# Minibinder variants against phosphinothricin acetyltransferase

A tyrosine near the N terminus of Streptomyces phosphinothricin acetyltransferase is the landmark of this binding site. It lies in a loop, with side chains from a 63-residue minibinder gathered around it. All structures and outcomes described here are computed predictions, with no experimental check behind them.

Target sequence: MHEIYETAVELVPAITDDLPGIVAIQNHTAATSHARFATRPHRMEERRDWFAQFAETGPYRMLVARRGNQVLGYACSQCYRDQDAFRETVEVSIGLGEDSRGQGLGTALYRALFGLLADEPVHVALAGIALPNDVSVALHRKFGFAEIGTFNEYAVKNGQYLSSLWMQRLQSTPFPGPDRSCLLP

Starting binder sequence: MTIEEQIRQTIQQLVDKGYIVVLILPPPPEVEIPKADGDPPDPEAIALRDRLRALLIEYRRQQ

Predicted complex (target, then binder):
């Protein structure tokens, strides 16, 4: 299978073997920009625990864009807060390798992710976007996110205060109804 | 040519034209062909994308 597609980008659910590539993107982004707030490299043990939340069904999904064995990018919907009231709220994030940016992979990853989530009990998707980041804001707006507000200077990294714009995508169904067969004759 | 060889060839034709070929798996398969410069795909590239999608649908049916 991989040999047939070796010159293409495969956009697939992430597997455990993808985790080192995902973490490498996260650590490089944190080291080279303000787009991730981590002030030190992620430990693999902690990232394995974090990765365990994702599955092939349900609201918590992880997708990778891969060429051969190289992870080029990822997109995920993760648990927003570990409280029952937020069980239908996800926080989404997307990361691209440095050489993979500007090539439409972010759009492809989010199209696939939200395609999967359309059939899941997700009512709200949230995204926190470290500013400035016009590319990420435009991407989220393209996928139906509306701006909610900016947390000004709420993070500290490398002696600088950082802000995030929070954006929200609200599903058209406010509550997961018992089923759609309740439509009247 | 086998369906696998046709798939590989069609992917390579798009790559040779400067497109990034994105195969969205799982089913139903979708194909996107972005370019780094953001230019819209030309008609030949669109035909190759549509052919590739059709080949992937048939390949999956055979699996």
């Amino acid at each position: 299978m991989h040999e047939i597609y070796e010159t293409a980008v495969e956009l697939v659910p992430a597997i455990t073997d993808d985790l080192p590539g995902i973490v490498a993107i996260q650590n490089h982004t944190a080291a080279t920009s303000h787009a991730r707030f981590a002030t030190r490299p992620h430990r693999m043990e902690e990232r394995r625990d974090w990765f365990a939340q994702f599955a092939e069904t349900g609201p918590y999904r992880m997708l990778v864009a891969r060429r051969g064995n190289q992870v080029l990018g990822y997109a995920c919907s993760q648990c927003y807060r570990d409280q029952d009231a937020f069980r239908e709220t996800v926080e989404v994030s997307i990361g691209l390798g440095e050489d993979s940016r500007g090539q439409g992979l972010g759009t492809a990853l989010y199209r696939a992710l939200f395609g999967l989530l359309a059939d899941e009990p997700v009512h709200v998707a949230l995204a926190g976007i470290a500013l400035p980041n016009d590319v990420s804001v435009a991407l989220h707006r393209k996928f139906g996110f509306a701006e909610i507000g900016t947390f000004n200077e709420y993070a500290v990294k490398n002696g600088q205060y950082l802000s995030s714009l929070w954006m929200q995508r609200l599903q058209s169904t406010p509550f997961p109804g018992p089923d759609r067969s309740c439509l009247l004759p | 040519m086998t369906i696998e060889e046709q798939i590989r060839q069609t992917i390579q034709q798009l790559v040779d034209k400067g497109y990034i070929v994105v195969l969205i798996l799982p089913p139903p398969p979708e194909v996107e062909i972005p370019k780094a410069d953001g230019d819209p795909p030309d008609p030949e590239a669109i035909a190759l994308r549509d052919r590739l999608r059709a080949l992937l649908i048939e390949y999956r049916r055979q699996q």

The binder's first strand pairs with a target strand, through backbone hydrogen bonds from binder V21, L23 and L25 to target V9 and L11. On one side of this pairing, binder I7, I11, L23, L25 and L56 surround the tyrosine, Y5, while binder E4 and Y59 touch its neighbour I4. On the other side, binder I20 and P34 meet the target loop at Q103 and G104, and binder E32 forms a salt bridge with R111 in a target helix.

Each variant is built on and compared with the working design, the best sequence up to that point.

## 1. V22I

V22I is expected to enhance affinity greatly. In the binder's first strand, valine contacts only target L11. Isoleucine keeps that contact and also reaches L105 and A108 in the target helix. Both side chains are beta-branched and suit a strand, so the gain probably comes from the extra carbon filling hydrophobic space between the target's strand and helix. I22 joins the working design.

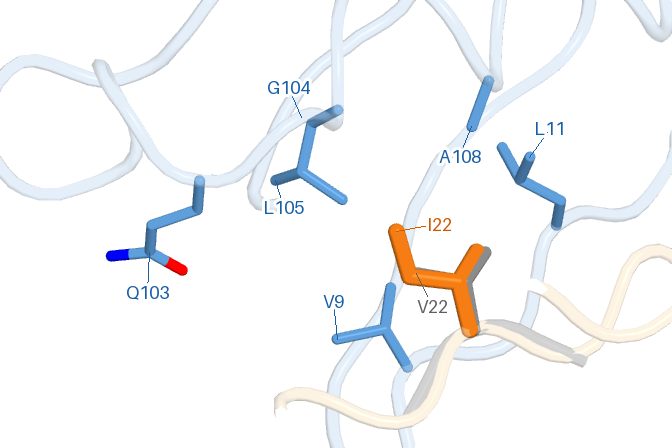
V22I, with the old side chain in gray, the new one in orange and target residues, including L11, L105 and A108, in blue. These views use one predicted model apiece and draw its polar contacts as dashes; the description keeps to bonds found in a majority of the models.

## 2. E4D

A large reduction in affinity is expected from E4D. This position in the binder's first helix touches target I4 as either glutamate or aspartate, so the contacts do not explain the result. Aspartate keeps the charge but is shorter and generally less favorable in a helix, which may matter in this particular design. The working design keeps E4.

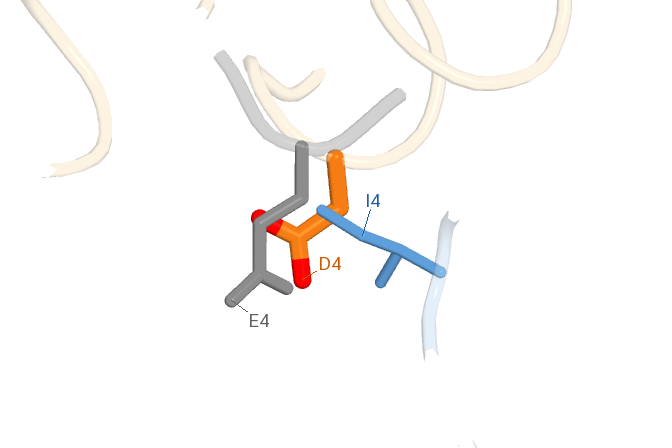
E4D beside target I4.

## 3. V31I

V31I is expected to reduce affinity. Neither side chain at this position in the binder's second strand stays in contact with the target. The added bulk may fit the binder's own fold less well, though the interface offers no direct explanation. V31 stays.

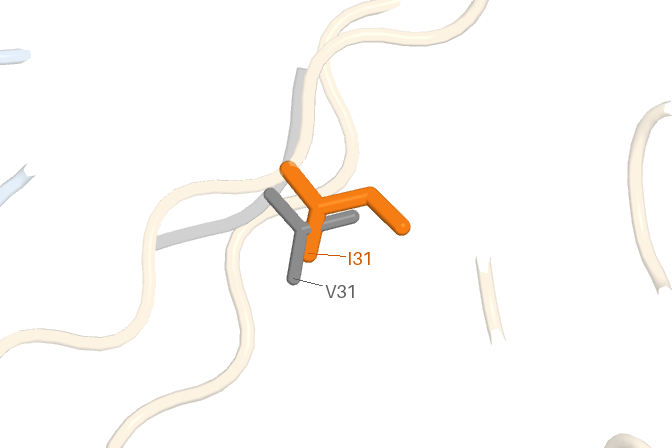
V31I, with no target residue near enough to be drawn.

## 4. P26V

The P26V mutation is expected to enhance affinity. In the loop after the binder's first strand, proline only grazes target L11, V12, P13 and L116, whereas valine settles against P13 and L116. A branched hydrophobic side chain, free of proline's backbone constraint, plausibly fits this nonpolar patch more closely. V26 is carried forward with I22.

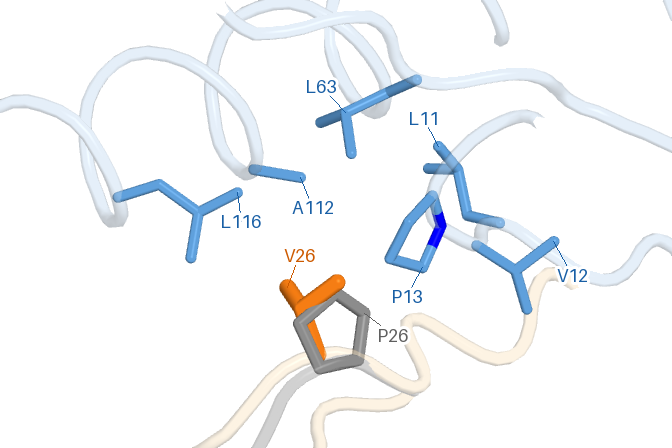
P26V among target L11, V12, P13 and L116.

## 5. P34A

Predicted affinity is essentially unchanged by P34A. In the working design, this binder loop proline rests against target Q103 and G104. Alanine just brushes Q103, while binder I22 picks up a contact with target V9. Either the proline's contacts contribute little or the new one offsets their loss. The working design retains P34.

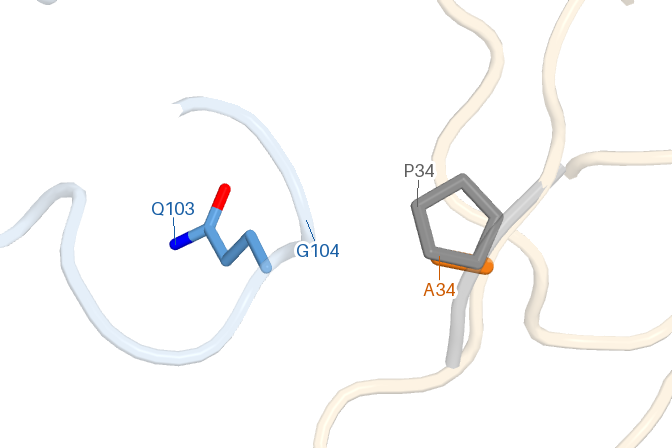
P34A next to target Q103 and G104.

## 6. E32K

Reversing a charge with E32K is expected to reduce affinity. Glutamate in the binder's second strand lies against target A108 and R111 and forms a salt bridge with the arginine. Lysine gives up these contacts and places a positive charge near R111, making repulsion a likely contributor. Binder E4, L25 and P34 also lose touch with target I4, Y5 and G104, respectively. The mutation is dropped.

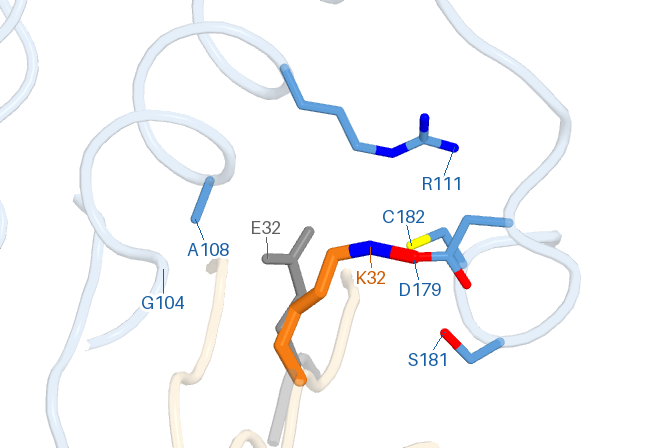
E32K with target G104, A108 and R111.

## 7. L25Y

Affinity is expected to fall with L25Y. Leucine, just past the binder's first strand, contacts target Y5, E10 and V12. Tyrosine keeps E10, V12 and the backbone hydrogen bond to target L11, and adds a hydrogen bond to E10, but no longer touches Y5. Binder L56 and Y59 also separate from target Y5 and I4. The larger ring may unsettle the packing around the target's N-terminal loop by more than a new hydrogen bond repays. L25 stays.

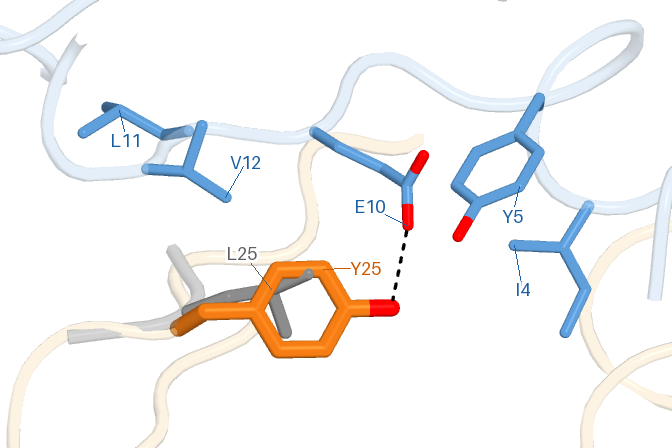
L25Y near target Y5, E10, L11 and V12.

## 8. I20S

I20S is expected to reduce affinity. Isoleucine, in the loop before the binder's first strand, leans on target Q103, while serine makes no lasting target contact. Elsewhere, binder L25 loses target Y5 and binder Y59 gains target M1. Glutamine has a polar tip, but its methylene groups offer a packing surface that a small polar residue probably cannot cover. I20 is kept.

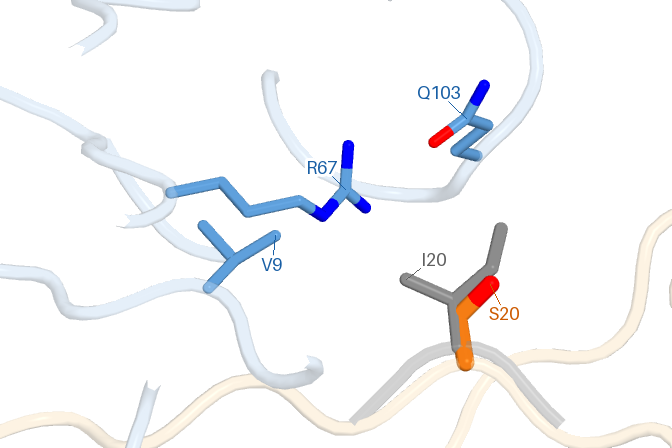
I20S with target V9, R67 and Q103.

## 9. P27G

Enhanced affinity is expected from P27G. This binder loop proline only skims target L116, and glycine has no persistent target contact. However, the adjacent binder V26 now reaches target L63. Binder L25 loses its contact with target E10, and binder E32 stops packing against R111 while keeping the salt bridge. The benefit looks indirect: a more flexible backbone may let V26 sit deeper in its hydrophobic patch. G27 joins I22 and V26 in the working design.

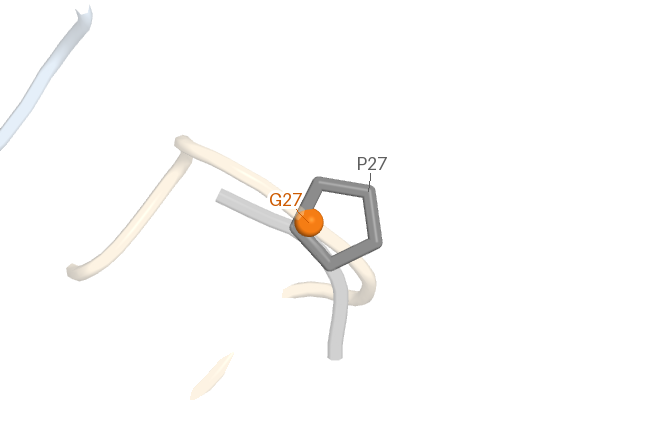
P27G, with no target residue close enough to appear.

## 10. I33T

The I33T variant is expected to reduce affinity. Neither residue at this binder loop position engages the target consistently, although binder L25 exchanges its contact with target Y5 for one with E10. A smaller, more polar side chain may give the loop less support, but the contacts leave the cause open. I33 remains.

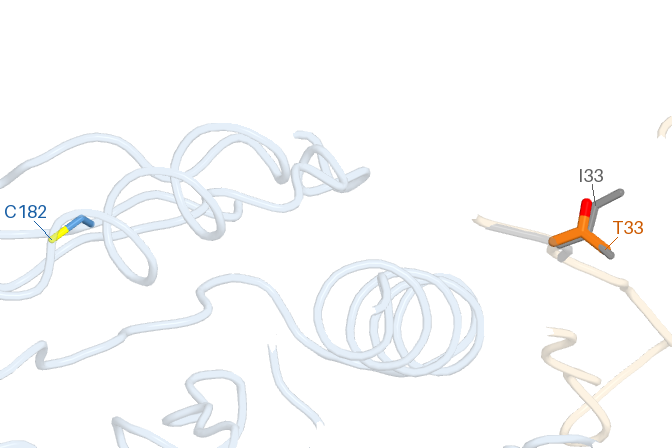
I33T with target C182.

## 11. V31S

V31S is expected to reduce affinity sharply. Serine, like valine, holds no stable contact with the target. Yet binder L25 and L56 lose target Y5, binder Y59 loses target I4, and L25 gains target E10. Since both the larger isoleucine and the smaller, polar serine fare worse, valine may have the size and strand preference that this part of the binder's fold needs. The working design keeps V31.

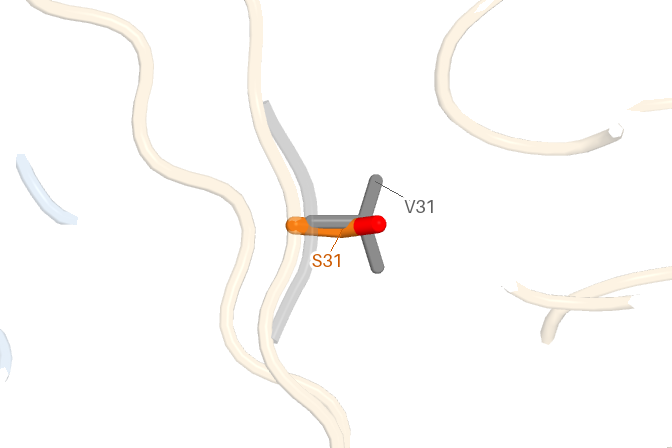
V31S, with no target residue within drawing range.

## 12. Y59K

Y59K leaves expected affinity about where it is. Tyrosine in the binder's second helix touches target I4, whereas lysine lies along target E3 and hydrogen bonds to Y5. Binder E4 also moves from I4 to E3, bringing like charges together, and forms its own hydrogen bond to Y5. Binder L25 and L56 lose their contacts with Y5. The new polar interactions appear to balance the repulsion and lost packing. Y59 is retained.

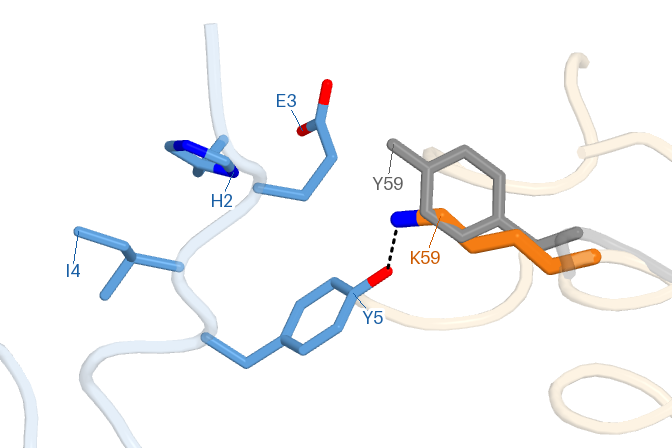
Y59K beside target H2, E3, I4 and Y5.

## 13. E32I

No appreciable change in affinity is expected from E32I. Isoleucine keeps the contact with target A108 but cannot form the salt bridge to R111. Meanwhile, binder I24 gains target R111 and A112, and binder L25 gains target E10. Added packing may substitute for the charge pair. Read alongside E32K, this suggests that the site tolerates a hydrophobic residue more readily than a positive one. E32 stays.

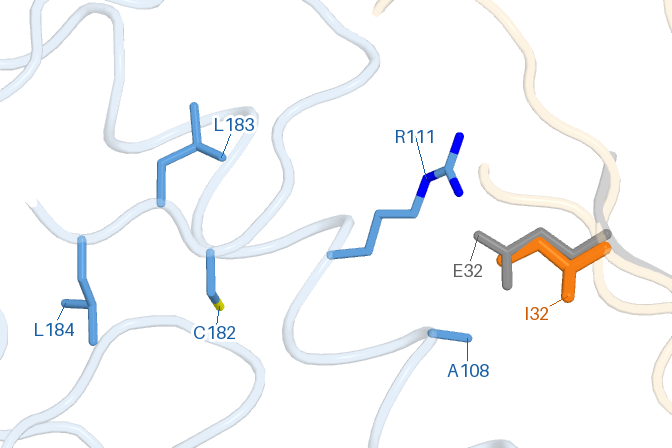
E32I near target A108 and R111.

## 14. E4D

On the present working design, E4D is expected to leave affinity roughly unchanged. The binder shifts its pose, and aspartate trades the contact with target I4 for a hydrogen bond to Y5 and a place against the like-charged E3. Binder R8 now forms a salt bridge with target E3, hydrogen bonds to the I4 backbone and touches Y5. Binder L25 and L56 lose Y5, and Y59 loses I4.

The same mutation carries a large predicted penalty in variant 2, before V26 and G27 are present. Here the new pose and the R8 contacts may compensate, which shows how an outcome can depend on the surrounding sequence. E4 is kept.

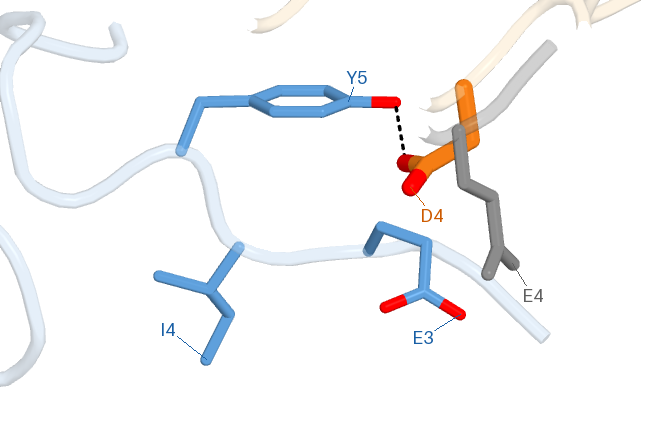
E4D with target E3, I4 and Y5.

## 15. R49L

R49L is expected to reduce affinity. This position in the binder's second helix has no sustained target contact with either side chain. Around target Y5, binder E4 and R8 gain contacts while L25 and L56 lose theirs, and binder I22 gains target V9. Arginine may help position the helices, but these changes do not establish a cause. The mutation is not carried forward.

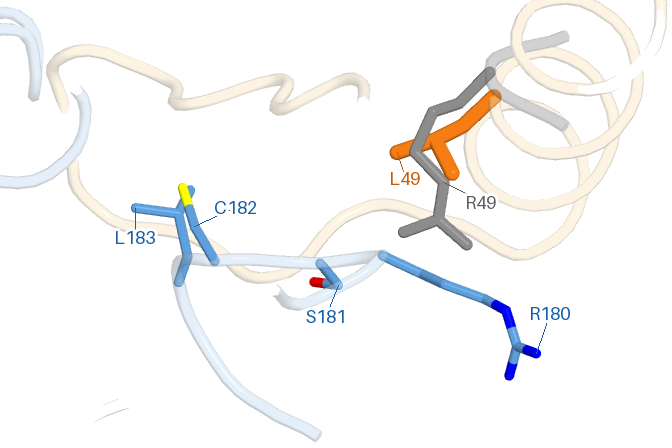
R49L with target R180, S181, C182 and L183.

## The resulting design

The best design overall is variant 9, which combines V22I, P26V and P27G. Its predicted affinity is far better than that of the start, and its interface is modelled with confidence.

Final binder sequence: MTIEEQIRQTIQQLVDKGYIVILILVGPPEVEIPKADGDPPDPEAIALRDRLRALLIEYRRQQ

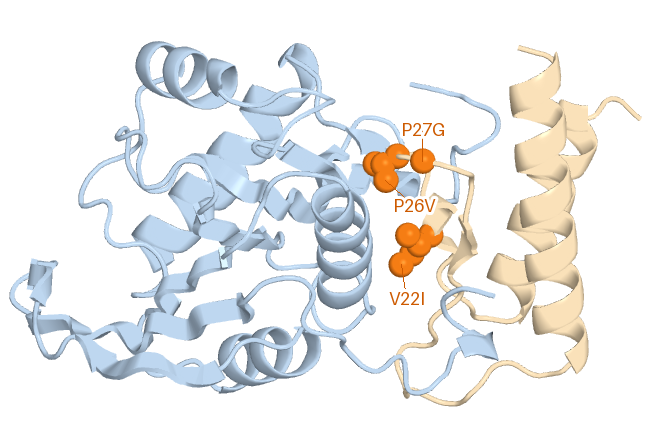
The whole final complex, with the target in pale blue, the binder in pale orange and side chains that differ from the start as orange spheres.

## What this target wants from a binder

The predictions favor a strand whose backbone, at binder positions 21, 23 and 25, pairs with target V9 and L11, flanked by hydrophobic side chains. Isoleucine suits position 22, where it spans target L11, L105 and A108. Valine at 26 followed by a flexible glycine suits the patch around target P13, L63 and L116 better than prolines do.

Around target Y5, the favored design keeps aliphatic residues at binder positions 7, 11, 23, 25 and 56, although of these only 25 is varied. Isoleucine at 20 covers target Q103. Position 32 accepts glutamate or isoleucine, position 34 tolerates alanine, and position 59 tolerates lysine.

The predictions disfavor a positive charge facing target R111, tyrosine at binder position 25 and serine at 20. Glutamate is safer than aspartate at position 4, where the cost depends on context. They also favor keeping binder V31, I33 and R49, whose tested replacements lower expected affinity even though these residues have no lasting contact with the target.